This site posed a mixed chemical problem: a binder had to cover a greasy helical face while accommodating the charged side chains along it and the lysines and arginine nearby. The target was a CRM domain-containing protein from Archaea, and the binder was a nanobody. Every structure and binding effect here was a computational prediction, with no experimental measurement behind it.

Target sequence: MMDKVVLGRLALDIPVSVQVGKNGISDALLKELGILLKKRKLIKVRLLRSFLGTSEKKETIEHLATVTQSQVVFARGNTFALYREKL

Starting nanobody: QVQLVESGGGSVQAGGSLRLSCAASGQTSSVKVYGWFRQAPGKEREGVAALRVRGGDAYYADSVKGRFTVSLDNAKNTVYLQMNSLKPEDTALYYCAAFGLRIYAGGEIDIIAYWGQGTQVTVSA

Co-folded model of the target and the binder:
């Protein structure tokens, strides 16, 4: 659907809001993502190399989208964007 | 507000070319992405091409790759869709769309979309 393509292109024009580093996927991170998605709908996340040395990138992106009830609209390199429609 | 007015549609035989234009007016500085969409009778509207204003990144649907080119004339605020090697299956009502981000006090972000009225393209065998 073109909505995903448009959202992915819009995500190129926003800054990274969240970085995932050596502390990994914590409850605090998930809470932060939920708050940001509720407020902004579209956020960009970067997986730092300190995280990626111990985890698979694609599986992590899909997991975060699932637990935050959001859609992956962009993934390039170590950066991806999540979108969640408010309501 | 952004207004979009499409033009350049018409009838052409298969193998021919058309160039669609979309004149944008109003608060066009807020637009981040322009898109071309199409809808054939009895089908859902589908994306054809998208152009990111900053950087000029373009996306094309697989069905039109290599045949269609999207471009922007910033001086005229006009988006173009050059359609070459047209096929009967390209027959549709073609829409221009503009997408932007609105940031509210408090940090909330909305995605804003504006649509044109559409221009008909008919490709005969």
């Amino acid at each position: 659907m073109m909505d995903k393509v448009v959202l992915g292109r819009l995500a190129l024009d926003i800054p990274v809001s969240v970085q995932v580093g050596k502390n990994g996927i914590s409850d605090a991170l998930l809470k932060e993502l939920g708050i940001l998605l509720k407020k902004r709908k579209l956020i960009k996340v970067r997986l730092l190399r300190s995280f990626l040395g111990t985890s698979e990138k694609k599986e992590t992106i899909e997991h975060l989208a699932t637990v935050t009830q959001s859609q992956v609209v962009f993934a390039r390199g170590n950066t991806f964007a999540l979108y969640r429609e408010k309501l | 507000q952004v207004q979009l007015v499409e033009s350049g549609g018409g009838s052409v035989q298969a193998g021919g070319s058309l160039r669609l234009s979309c004149a944008a007016s109003g608060q066009t500085s807020s637009v981040k992405v322009y898109g071309w969409f199409r809808q054939a009778p009895g089908k859902e509207r589908e994306g054809v091409a998208a152009l990111r204003v900053r950087g000029g990144d373009a996306y094309y649907a697989d069905s039109v790759k290599g045949r269609f080119t999207v471009s922007l004339d910033n001086a005229k605020n006009t988006v173009y869709l050059q359609m070459n090697s047209l096929k009967p299956e390209d027959t549709a009502l073609y829409y221009c769309a503009a997408f932007g981000l609105r940031i509210y006090a408090g940090g909330e972000i909305d995605i804003i979309a504006y649509w044109g009225q559409g221009t008909q393209v008919t490709v005969s065998a």

Numbering runs sequentially along each chain, without an antibody scheme. All substitutions were in the binder, and "the parent" means the best design so far.

In the starting model, binder V33, F99, L101 and I111 gathered around target L10. Binder R52 paired with target D13, while the CDR3 backbone hydrogen-bonded to target K39.

## Step 1: R54A, E108G, I109L, D110E

Together, R54A in CDR2 and E108G, I109L and D110E in CDR3 had essentially no effect on predicted binding, so the parent stayed. The salt bridges from binder 108 and 110 to target K86 and K41 disappeared. Binder L109 still rested against target R40 but lost the backbone bond to K39. New contacts with target D3, V5 and V6 may have compensated.

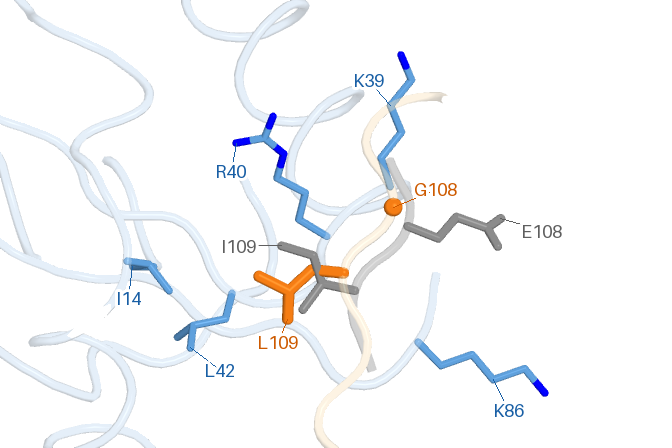
I109L and E108G near target K39, R40 and K86, with old side chains in gray, new ones in orange and target residues in blue. The close-ups each come from a single predicted structure, whose polar contacts are dashed; the text goes by what most predictions agree on, which may be fewer bonds.

## Step 2: G56L, E108G, I109T, D110E

The G56L, E108G, I109T, D110E variant's predicted binding paralleled the parent's, and it was not kept. The binder shifted, with T109 leaving target K39 and R40 to lie against I14 and L42 and form a backbone bond with L42. Binder L56 in CDR2 found no lasting contact. Both CDR3 salt bridges were again lost, suggesting they were replaceable.

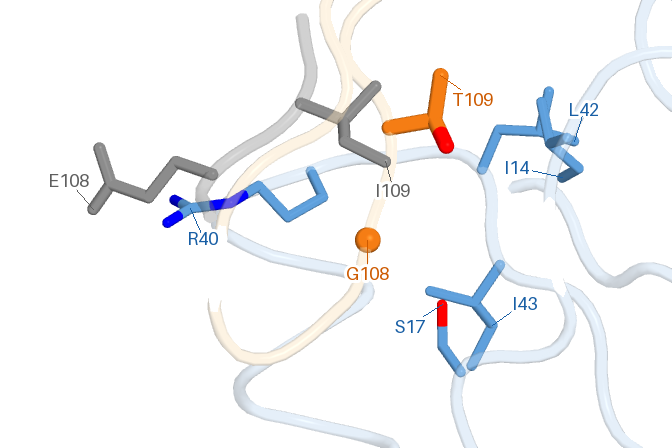
I109T and E108G near target I14, R40 and L42, with the old binder laid onto the new pose.

## Step 3: F99S, G100D, L101I, I111L

When F99S, G100D, L101I and I111L were introduced into CDR3, predicted binding weakened. No reliable binding pose emerged. In the parent, F99 had covered target V6 and L10, L101 had touched L10, and I111 had reached L7, L10 and Y83. Trading an aromatic ring for serine and adding a charge beside this oily cluster plausibly hurt, though no substitution was tested alone.

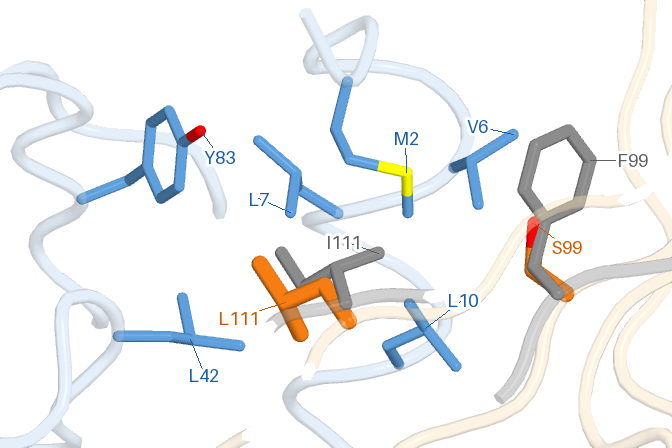
I111L and F99S with target V6, L7, L10 and Y83.

## Step 4: A58Y, I111W

With A58Y in CDR2 and I111W in CDR3, the binder was expected to underperform the parent. The model could not place it with confidence. Binder A58 had only grazed target R9, while I111 had fitted against L7, L10 and Y83. Both replacements were much larger, so crowding at either position was a reasonable guess.

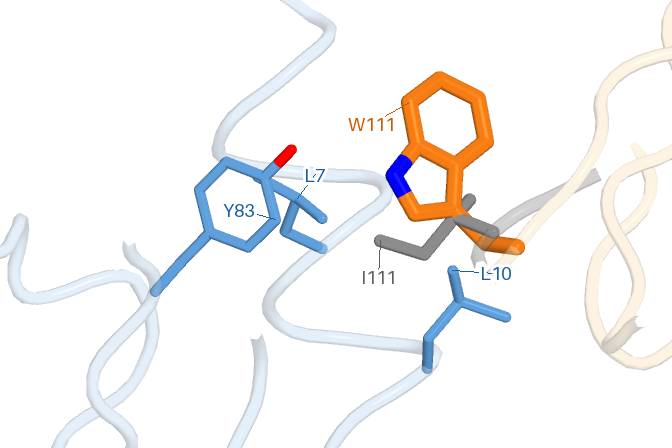
I111W beside target L7, L10 and Y83, with the variant laid onto the earlier design's pose.

## Step 5: R52N, D57W, Y59I, F99S

The variant carrying R52N, D57W, Y59I and F99S behaved as a severely compromised binder in the prediction. Its position on the target was unresolved. Binder R52 in CDR2 had formed a salt bridge with target D13 and a hydrogen bond to the L12 backbone, a combination that short, neutral asparagine could not reproduce. The binder also gave up the rings that had covered target M2, V5, V6 and L10.

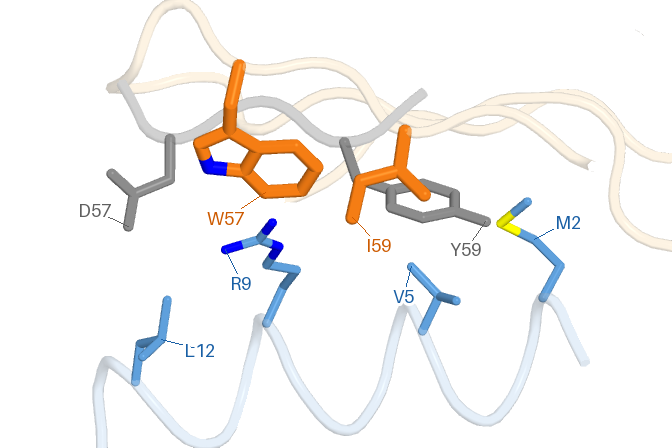
Y59I and D57W with target M2, V5, R9 and L12.

## Step 6: I103N, I109L

The binder with I103N and I109L in CDR3 was predicted to bind more avidly than the parent, and it became the new parent. Binder I103 had made no lasting contact, whereas N103 hydrogen-bonded to target R40, whose guanidinium group is a good partner for an amide oxygen. Binder L109 preserved both the contact with R40 and the backbone bond to K39. The added hydrogen bond was the likelier explanation, although the pair was not separated.

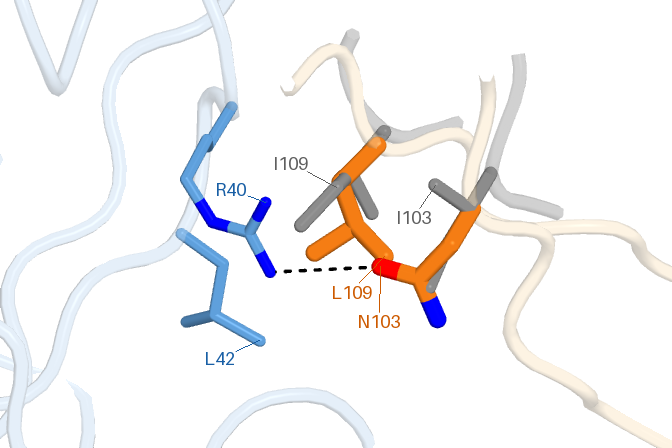
I109L and I103N with target R40 and L42.

## Step 7: N103P, E108G, L109T, D110E

Combining N103P, E108G, L109T and D110E sharply weakened predicted binding. Proline had no polar side chain for target R40, and the backbone bonds from binder 106 and 109 to target K39 vanished, as did the K41 salt bridge. The same residues at 108 to 110 had been tolerated in step 2, but there T109 had found a substitute bond with target L42. Here CDR3 seemed to lose its hold on this edge without such a replacement.

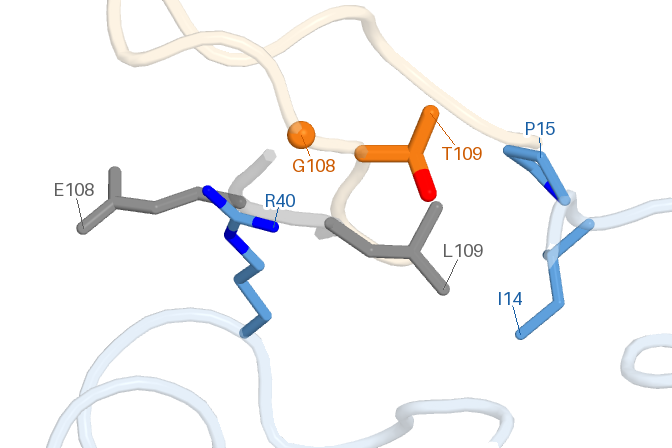
L109T and E108G near target I14, P15 and R40, with the old binder laid onto the new pose.

## Step 8: R54A, Y59N, Y104L

The R54A, Y59N, Y104L variant far outperformed the parent in predicted binding and replaced it. Binder Y59 in CDR2 had leaned on target M2 and V5. The smaller N59 hydrogen-bonded to the V5 backbone and sat against V5 and R9, while framework F37 moved from target M2 to D3 and V6.

Neither A54 nor L104 had a steady partner, which pointed to N59, though removing R54's charge near a basic target might also have helped. The gain came despite losing the salt bridge between binder D110 and target K41.

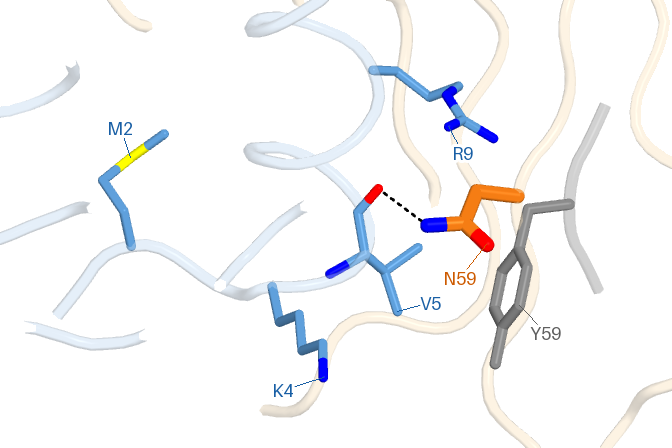
Y59N with target M2, K4, V5 and R9.

## Step 9: A50S, D57T, I111D

Once A50S, D57T and I111D were introduced, predicted binding fell steeply. No dependable pose was found. In CDR2, A50 had nestled against target V5 and V6, and D57 against L12. Binder I111 by now only brushed target M2, L7, L10 and Y83, but a carboxylate among those side chains would probably be costly to strip of water. The hydroxyl at binder 50 may have posed a milder version of that problem.

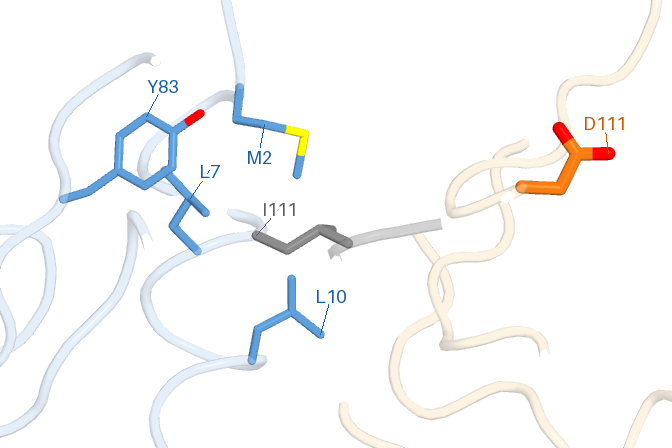
I111D near target M2, L7, L10 and Y83, with the variant laid onto the earlier design's pose.

## Step 10: D57E, G100V, E108Y, A113S

With D57E, G100V, E108Y and A113S included, the binder was expected to outbind the parent, and these substitutions were carried forward. Binder E57 stayed against target L12 and Y108 against K39, while R52 added close contact with D13. Binder V100 and S113 had no steady partners. A tyrosine ring can lie along a lysine's hydrocarbon stem, and valine may have stiffened CDR3, but the largely unchanged contacts did not settle the cause.

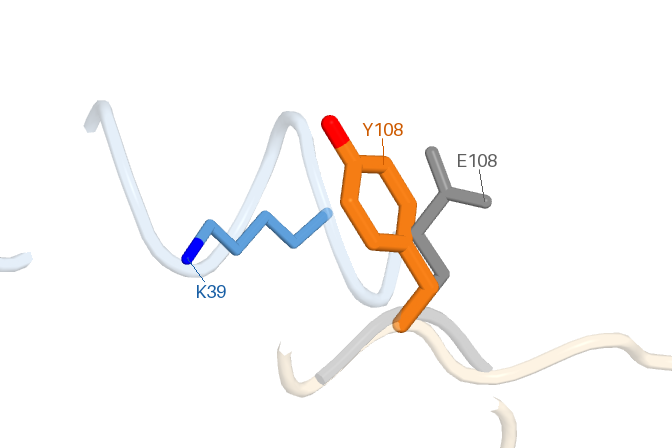
E108Y beside target K39.

## Step 11: G106A, L109V

The G106A, L109V variant was modelled as a much poorer binder than the parent. Both CDR3 positions lost their backbone bonds to target K39, and V109 lay against I14 instead of R40. The hydrogen bonds from binder N103 to target R40 and from R52 to L12 went too. Glycine permits backbone angles that alanine disfavors, and valine branches close to the main chain, so either could have distorted the loop.

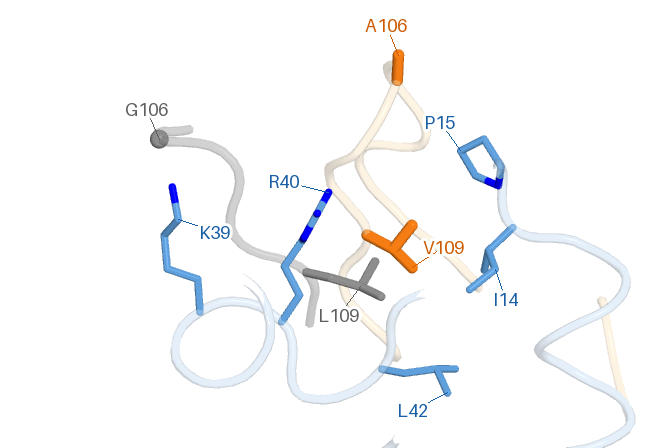
L109V and G106A with target I14, K39, R40 and L42.

## Step 12: A50P, N59R, Y108M, L109S

The binder with A50P, N59R, Y108M and L109S was predicted to bind far less avidly than the parent. Its placement was uncertain, leaving only the old contacts to reason from. Arginine at binder 59 would have put a long cation near target R9, and proline at 50 could have disrupted the strand facing V5 and V6. Serine at 109 offered little surface for covering target R40.

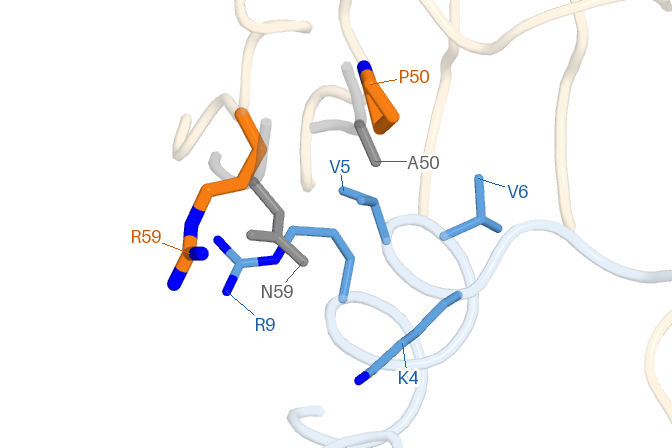
A50P and N59R with target K4, V5, V6 and R9.

## Step 13: K32T, V33K, L101Y

K32T and V33K in CDR1, together with L101Y in CDR3, greatly weakened predicted binding. The complex had no convincing arrangement. Binder K32 had touched target D13, V33 had sat against R9 and L10, and L101 against L10 and D13. The substitutions effectively moved a positive charge from beside an aspartate to beside an arginine and a leucine, which looked unfavorable. Tyrosine may have added crowding.

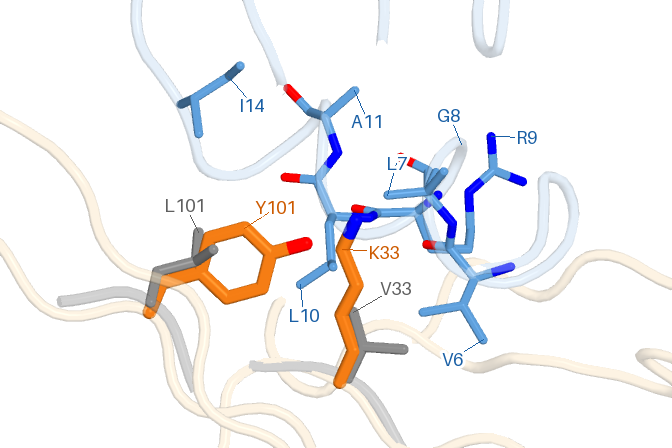
V33K and L101Y near target R9, L10 and I14, with the variant laid onto the earlier design's pose.

## Step 14: A50Q, N59L, I111V, S113A

The A50Q, N59L, I111V, S113A variant fell far below the parent in predicted binding. Binder Q50 and L59 only skimmed the target helix, and the hydrogen bonds to target D3, V5 and L12 were lost. Leucine had no amide to offer, and the longer glutamine may have held the helix away. Binder V111 and A113 both touched target M2, evidently without making up the difference.

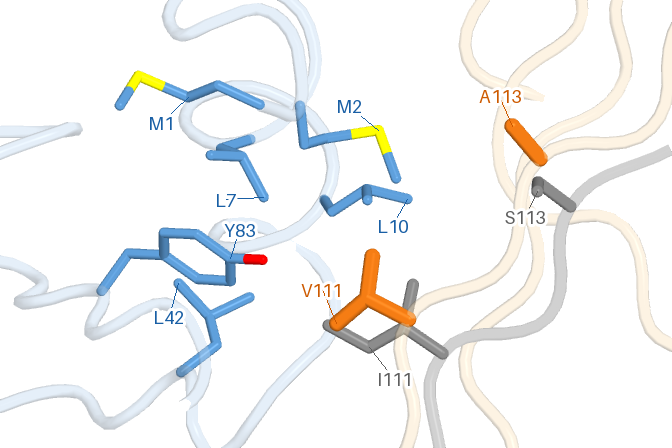
I111V and S113A with target M2, L7, L10 and Y83.

## Step 15: V33F, A50M, R52N

When V33F, A50M and R52N were introduced, computed binding dropped markedly. The model gave no trustworthy pose. Binder V33 and A50 had been compact residues pressed against the target helix, between them covering V5, V6, R9 and L10, so larger hydrophobic groups may not have fitted. As in step 5, R52N also removed the charge that had paired with target D13.

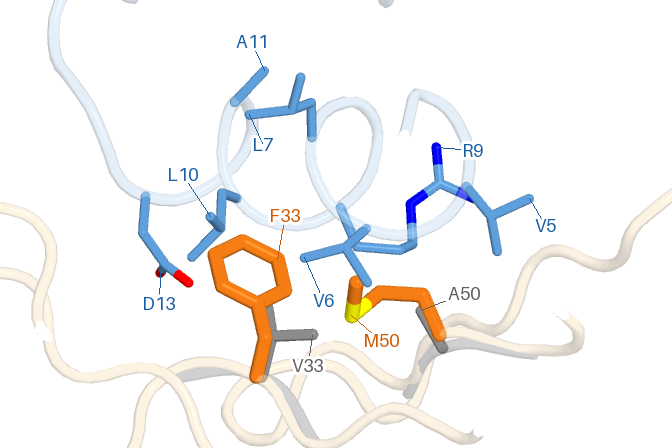
A50M and V33F near target V5, V6, R9 and L10, with the variant laid onto the earlier design's pose.

## Step 16: N59Y, R102V, Y108G

Carrying N59Y, R102V and Y108G, the binder was expected to trail the parent by a wide margin. The restored Y59 touched target V5 and R9 but made no hydrogen bond to V5, and neighboring binder A58 lost its backbone bond to R9. This supported the reading of step 8 without proving it, since G108 also gave up most contact with target K39 and N103 released R40. Binder 102 had no steady contact in either form.

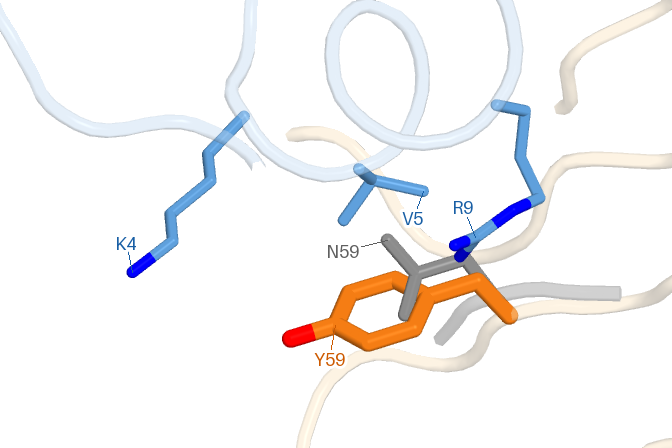
N59Y with target K4, V5 and R9.

## Step 17: F99W, Y108D, I111L

The F99W, Y108D, I111L variant came out as a far weaker predicted binder than the parent. Binder W99 still covered target M2, V6 and L10, and D108 still touched K39, though without a salt bridge. Binder L111 slipped to a glancing contact with M2, and N103 lost its hydrogen bond to R40. These modest changes did not fully explain so large a drop.

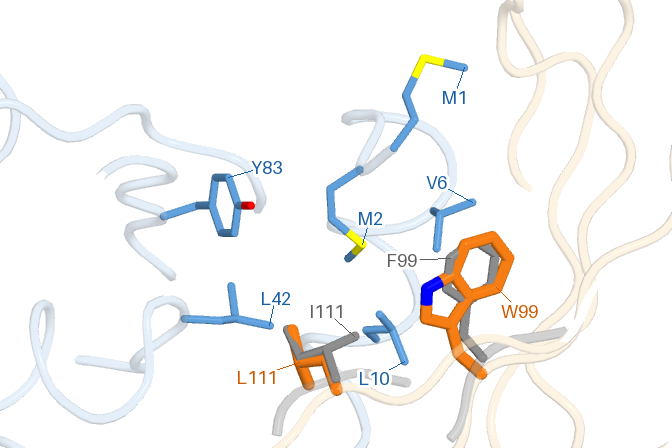
F99W and I111L with target M2, V6, L10 and Y83.

## What the predictions favored

The best design was the one from step 10, carrying R54A, D57E, Y59N, G100V, I103N, Y104L, E108Y, I109L and A113S. Its interface was modelled with confidence, and its predicted binding was far better than the starting nanobody's.

Final nanobody: QVQLVESGGGSVQAGGSLRLSCAASGQTSSVKVYGWFRQAPGKEREGVAALRVAGGEANYADSVKGRFTVSLDNAKNTVYLQMNSLKPEDTALYYCAAFVLRNLAGGYLDIISYWGQGTQVTVSA

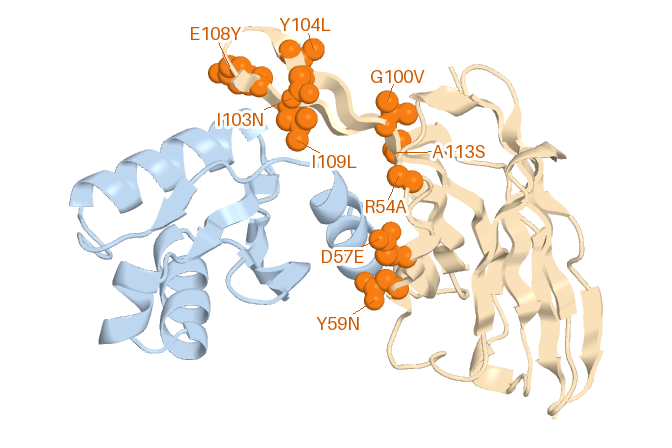
The whole final complex, with the target in pale blue, the binder in pale orange and side chains that differ from the start as orange spheres.

Because substitutions came in groups, the preferences at single positions were inferences. Against the target helix bearing V5, V6, R9 and L10, the predictions favored compact nonpolar residues at binder 33 and 50, phenylalanine at 99 and leucine at 101, with framework F37 alongside and I111 against target M2. Around that patch they favored well-placed polar groups: binder N59 for the target V5 backbone, and binder R52 for D13 and the L12 backbone.

At target K39 and R40, the preferred CDR3 had asparagine at 103, glycine at 106, tyrosine at 108 and leucine at 109, combining hydrogen bonds, mostly from its backbone, with cover for the long basic side chains. The starting salt bridges to target K41 and K86 appeared dispensable.

The predictions argued against extra bulk at binder 33 and 50, charge in the nonpolar patch, replacing R52 or I111, and CDR3 changes that gave up the hydrogen bonds to target K39 and R40 with nothing in their place.